# Nanobody design against a Uma2 family endonuclease from Carboxydocella

Target sequence: MDQQQEKLYTVQDYLDLDEGARVELIGGRFYAMVPAPSRQHQKIIGKLFLNLGNYLTKKGGPCEVYLSPFDVYLSEYDVVQPDLTVICDPAKLSKRGCEGAPDLIIEVVSPSNAAMDYVKKLHLYHQFKVKEYWIVNPQSRKLTRYLLNEDYQYGEPEVYTGGTITFSLFPDLAINLEELFDE

Starting nanobody, numbered sequentially: QVQLQESGGGLVQAGGSLRLSCAASGTIFRYSFRGWYRQAPGKERELVAGIFLLGRTKYADSVKGRFTISRDNAKNTVYLQMNSLKPEDTAVYYCAVPPAGVSIYEVDGAYWGQGTQVTVSS

All structures here are computed, and every effect on binding reflects how a prediction model rates the interface rather than a measurement.

## 1. F52→E + R56→A

This CDR2 mutant is predicted to bind more weakly than the starting design, which remains the incumbent. Binder F52 lies against target A91 and E99, while binder R56 salt-bridges E99, hydrogen-bonds to the A91 backbone and contacts S94. The mutant has no reliable pose. Removing a positive charge and adding a negative one beside target E99 plausibly disfavors docking.

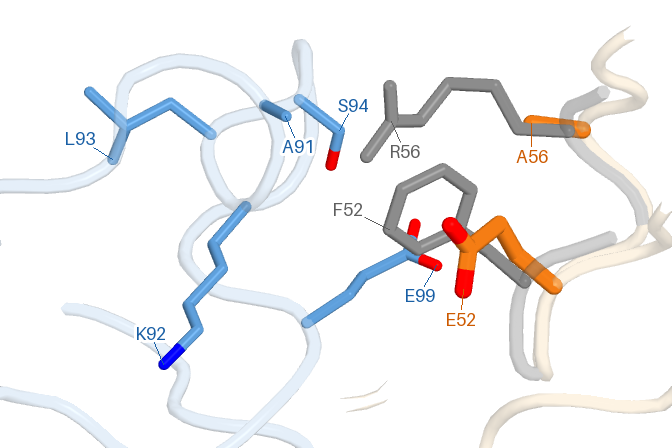
F52→E + R56→A near target A91, S94 and E99, with old side chains gray, new ones orange and target residues blue. Each close-up shows one of several predicted models, with close polar atoms joined by dashes; the discussion ignores those that don't recur across predictions.

## 2. R56→N

R56→N is predicted to weaken binding and is dropped. The model cannot place this mutant confidently. Asparagine can donate hydrogen bonds, but it is short and neutral, so the likely loss is arginine's reach and its charge pairing with target E99.

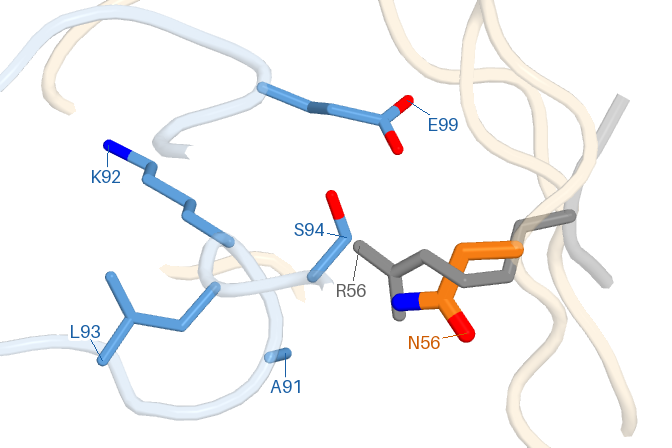
R56→N beside target A91, S94 and E99.

## 3. Y31→R

With Y31→R in CDR1, predicted affinity is lower, so tyrosine stays. Its ring rests on target F128, and it hydrogen-bonds to the backbone of target Q127. No dependable pose emerges with arginine, suggesting that a flexible, charged chain substitutes poorly on this helical patch.

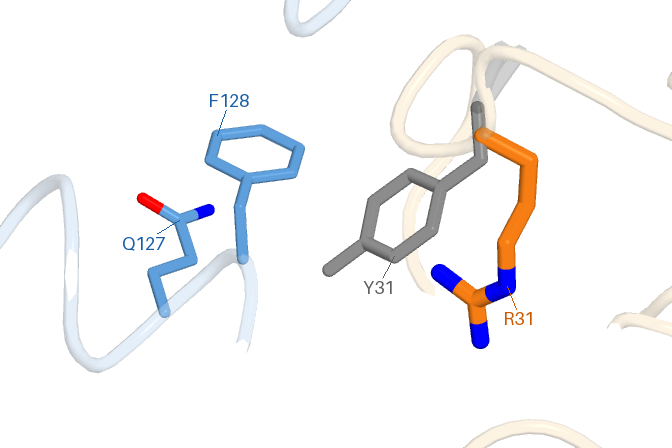
Y31→R beside target Q127 and F128.

## 4. F52→H + L54→S

This pair scores below the incumbent and is discarded. Binder F52 covers target A91 and E99, and binder L54 sits against target Y73 and E99. The mutant's placement is uncertain. Both replacements are smaller and more polar, so lost hydrophobic packing is a reasonable explanation, though neither edit is isolated.

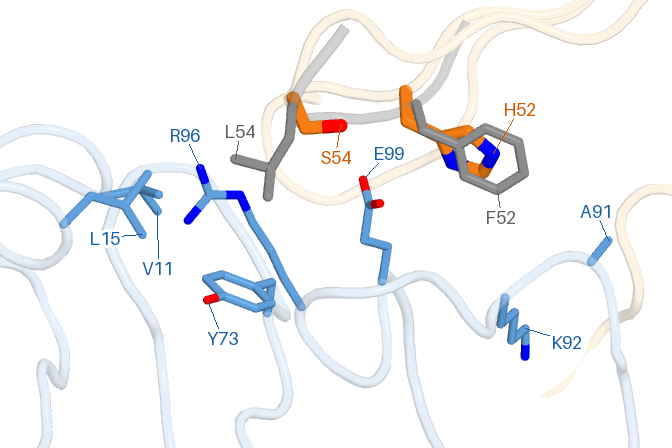
F52→H + L54→S overlaid on the earlier design's pose, near target Y73, A91 and E99.

## 5. L54→G + S103→K

The mutant is predicted to bind more weakly, and neither edit is kept. Glycine removes the leucine side chain that meets target Y73, while lysine replaces a CDR3 serine that only grazes target D89. Despite the chance of a new charge pair, no convincing pose forms. Lost leucine packing may again be the cost.

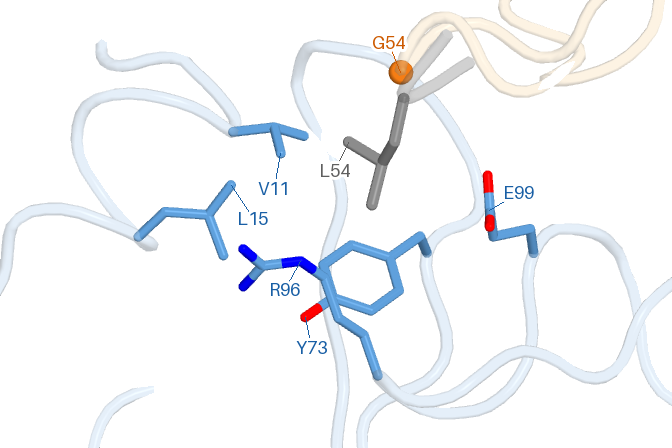
L54→G overlaid on the earlier design's pose, near target Y73, R96 and E99.

## 6. L53→I

L53→I leaves predicted affinity about the same, and the incumbent keeps leucine. Both isomers lie against target S75 and E76, so this CDR2 position appears to tolerate a change in branching.

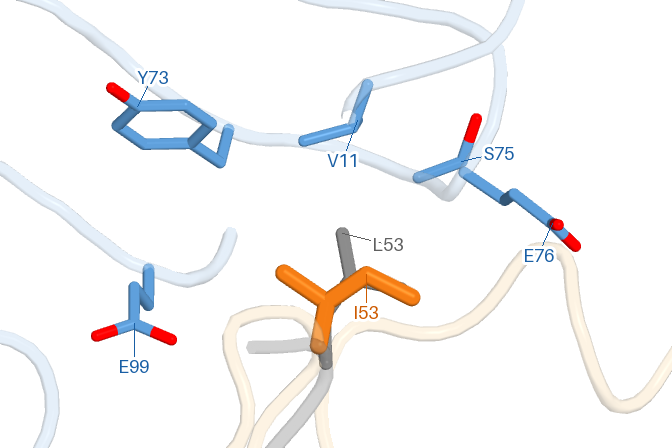
L53→I beside target S75 and E76.

## 7. S32→Y + G109→P

This mutant is predicted to bind far more tightly and becomes the incumbent. In CDR1, the serine only brushes target Y73, L74, E99 and G100, whereas tyrosine packs against K92, E99 and G100. In CDR3, proline gives up glycine's faint contact with target Y152. Elsewhere, binder R30 gains packing on target F128, and binder A100 on target G100 and A101. The ring may fill underused space, but proline could also contribute by stiffening CDR3.

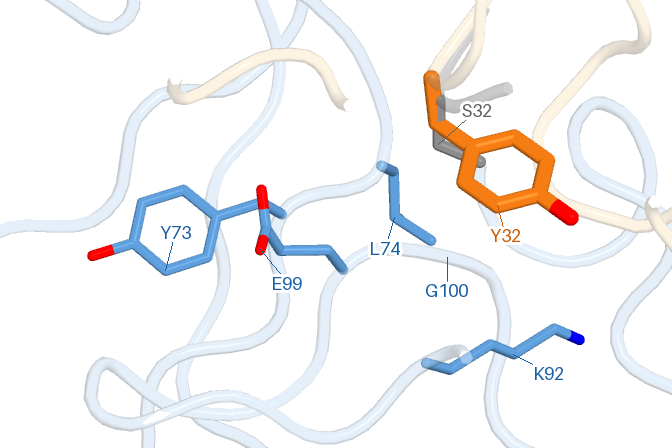
S32→Y among target Y73, L74, K92, E99 and G100.

## 8. A100→L + I104→Y

Predicted affinity is far lower with these CDR3 edits, and both are dropped. Binder A100 nestles among target L74, G100, A101 and F128, with a backbone hydrogen bond to A101. Binder I104 has only marginal contact with target A91. The mutant lacks a trustworthy pose. Leucine may overfill the alanine's snug site, although the bulkier tyrosine could also interfere.

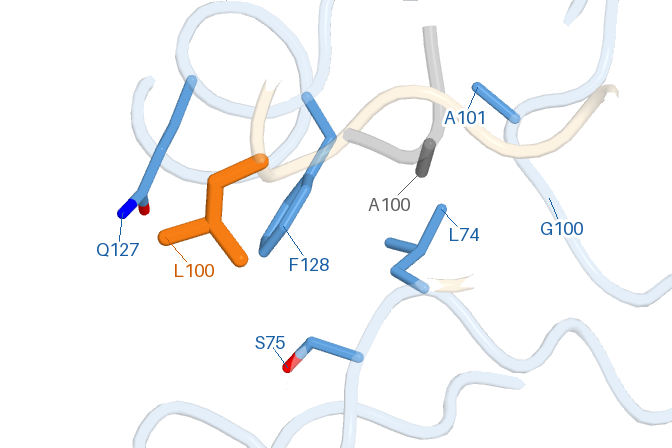
A100→L overlaid on the earlier design's pose, near target L74, G100, A101 and F128.

## 9. P99→D + A110→L

These CDR3 edits are predicted to strengthen binding, and both carry forward. Binder P99 hardly reaches target K129, but aspartate packs against that loop lysine and forms a salt bridge. Position 110 makes no lasting target contact with either side chain. The charge pair is the visible change, though an indirect effect of leucine remains possible.

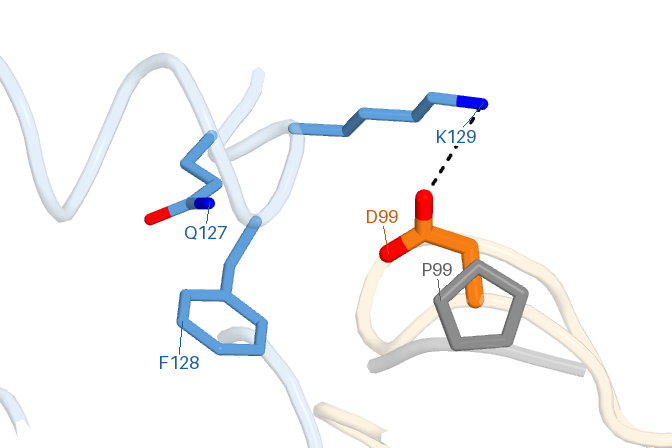
P99→D near target Q127, F128 and K129.

## 10. D99→Q

D99→Q scores far below the incumbent, so aspartate stays. Glutamine loses the salt bridge and keeps only a glancing contact with target K129. Binder R30 also loses its packing on target F128, and binder A100 its backbone bond to target A101. This single edit suggests that negative charge, beyond polarity alone, helps seat CDR3.

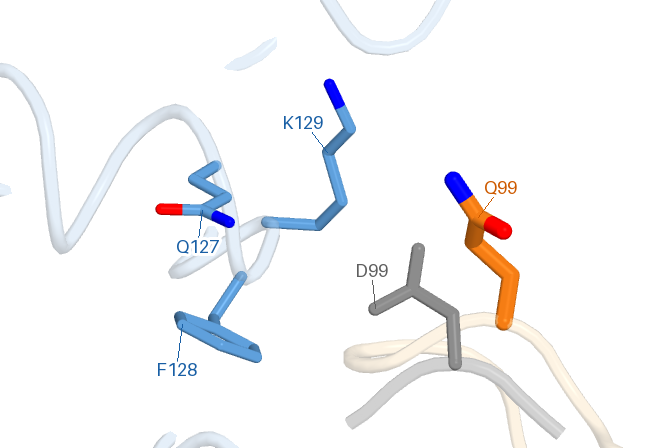
D99→Q near target Q127, F128 and K129.

## 11. Y32→D + S103→V

The mutant is predicted to bind far more weakly and is set aside. It has no well-defined pose. Aspartate removes the ring lying against target K92, E99 and G100 and may be repelled by E99. Valine removes a hydroxyl near target D89, so either edit could contribute.

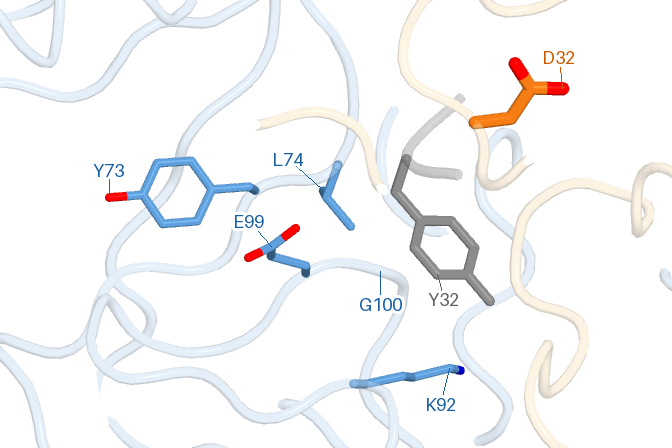
Y32→D near target K92, E99 and G100.

## 12. R30→S + V102→I

This pair is predicted to weaken binding, and the incumbent stands. In CDR1, binder R30 packs against target S75, Q127 and F128 and salt-bridges D78; serine manages only light contact in that area. In CDR3, isoleucine trades valine's slight contact with target K92 for packing on Y152. Losing arginine's length and charge may outweigh that addition.

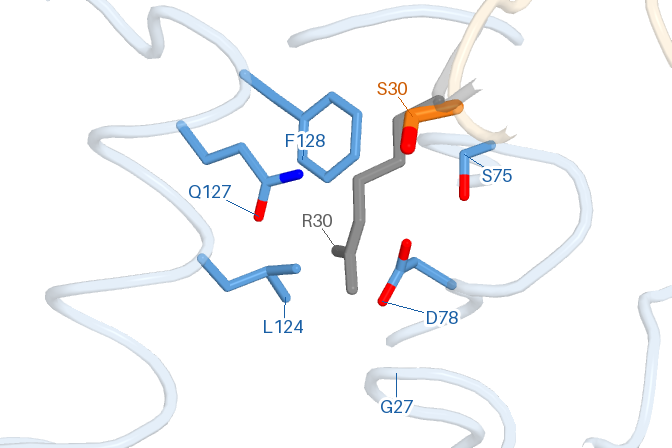
R30→S near target S75, D78, Q127 and F128.

## 13. P109→K

With P109→K, predicted affinity is higher, making this the new incumbent. Proline has no persistent target contact, and lysine only skims target Y152. Hydrogen bonds appear elsewhere: between the backbones of binder F29 and target E76, from the binder L53 backbone to target E99, and from binder S103 to target D89. Binder R30 loses its packing on target F128. Lysine's own contact explains little, so the benefit may come from a subtle reseating of the loops.

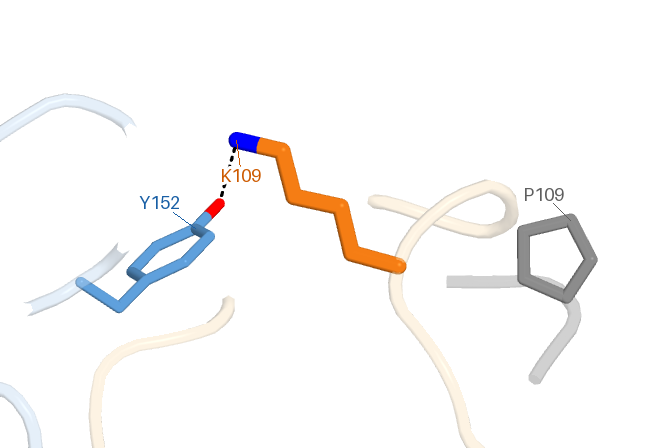
P109→K near target Y152, with the old binder overlaid on the new pose.

## 14. R34→K + V102→I

This mutant scores below the incumbent and is not kept. Binder I102 again packs against target Y152, while neither arginine nor lysine at 34 steadily touches the target. The contacts do not explain the drop; R34 might support the binder's own loop structure.

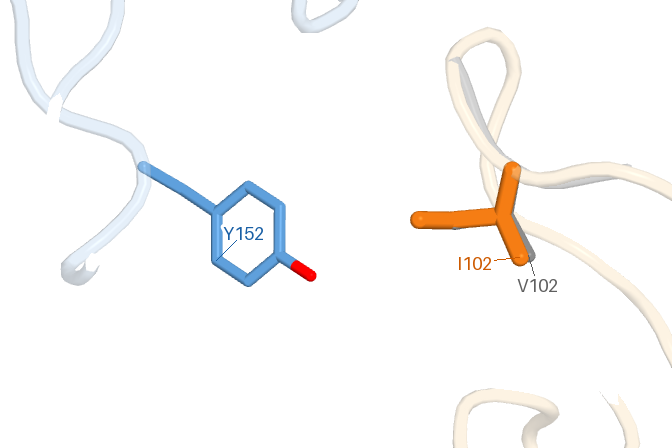
V102→I beside target Y152.

## 15. F29→S + V102→I

Predicted binding is essentially unchanged, and the incumbent stays. In CDR1, serine preserves phenylalanine's backbone bond to target E76 and its contact with E76 and Y77, suggesting the ring is dispensable. Binder I102 meets target Y152 once more, with no net gain for the pair.

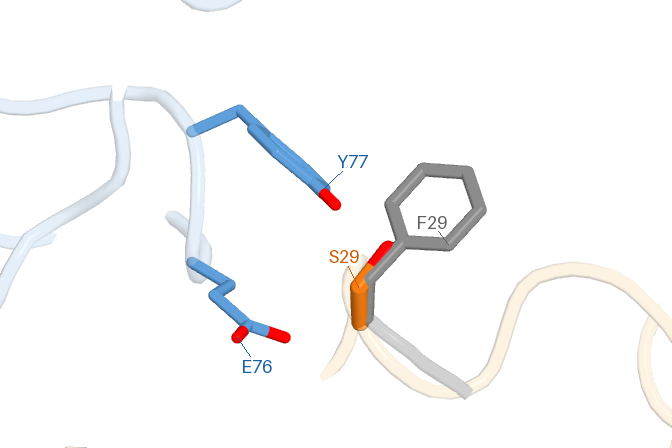
F29→S beside target E76 and Y77.

## 16. Y32→W

Y32→W is predicted to bind far more weakly, so tyrosine is retained. Tryptophan contacts the same target residues, K92, E99 and G100, and binder L53 gains packing on target Y73. However, binder F52 loses target E99, and binder A100 loses its backbone bond to target K92 and its packing on G100. The larger ring probably displaces its neighbors.

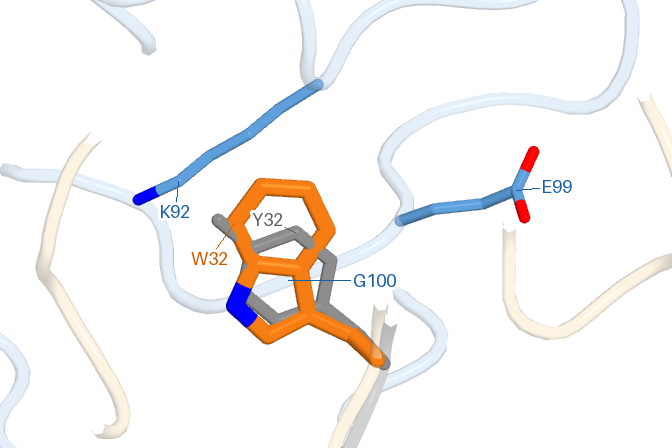
Y32→W against target K92, E99 and G100.

## Final design

The best design is mutant 13, which carries S32→Y + P99→D + G109→K + A110→L. It has a confidently modelled interface and is predicted to bind far more tightly than the start.

Final sequence: QVQLQESGGGLVQAGGSLRLSCAASGTIFRYYFRGWYRQAPGKERELVAGIFLLGRTKYADSVKGRFTISRDNAKNTVYLQMNSLKPEDTAVYYCAVPDAGVSIYEVDKLYWGQGTQVTVSS

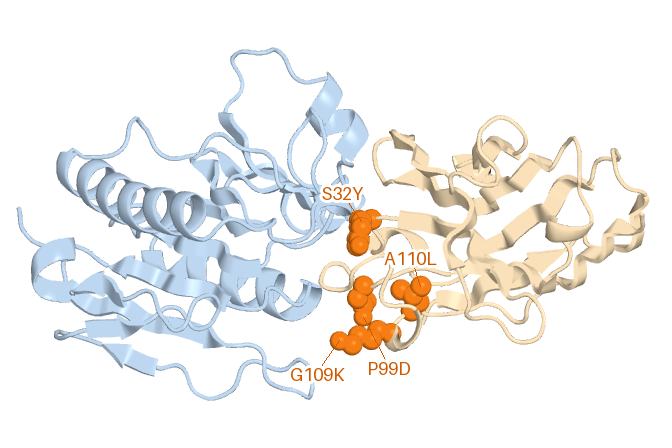
The final complex, with the target pale blue, the binder pale orange and side chains that differ from the start as orange spheres.

## What the target wants

The predictions favor a binder that surrounds target E99 with packing and complementary charge. Binder R56 supplies the salt bridge, F52 and L54 supply hydrophobic surface, and Y32 fits against target K92, E99 and G100. Tyrosine is favored at 32 over the larger tryptophan.

In CDR3, the predictions favor aspartate at 99, paired with target K129, and lysine over proline at 109, probably for indirect reasons. They also support keeping a small residue at 100, whose backbone bonds to the target, and serine at 103 beside target D89, though these were changed only in paired edits. In CDR1, Y31 and probably R30 are worth preserving, while binder positions 29 and 53 appear more tolerant.

The changes to avoid, by these predictions, are neutralizing binder 56 or 99, making 52 and 54 small or polar, and adding bulk around the snug sites at Y32 and A100.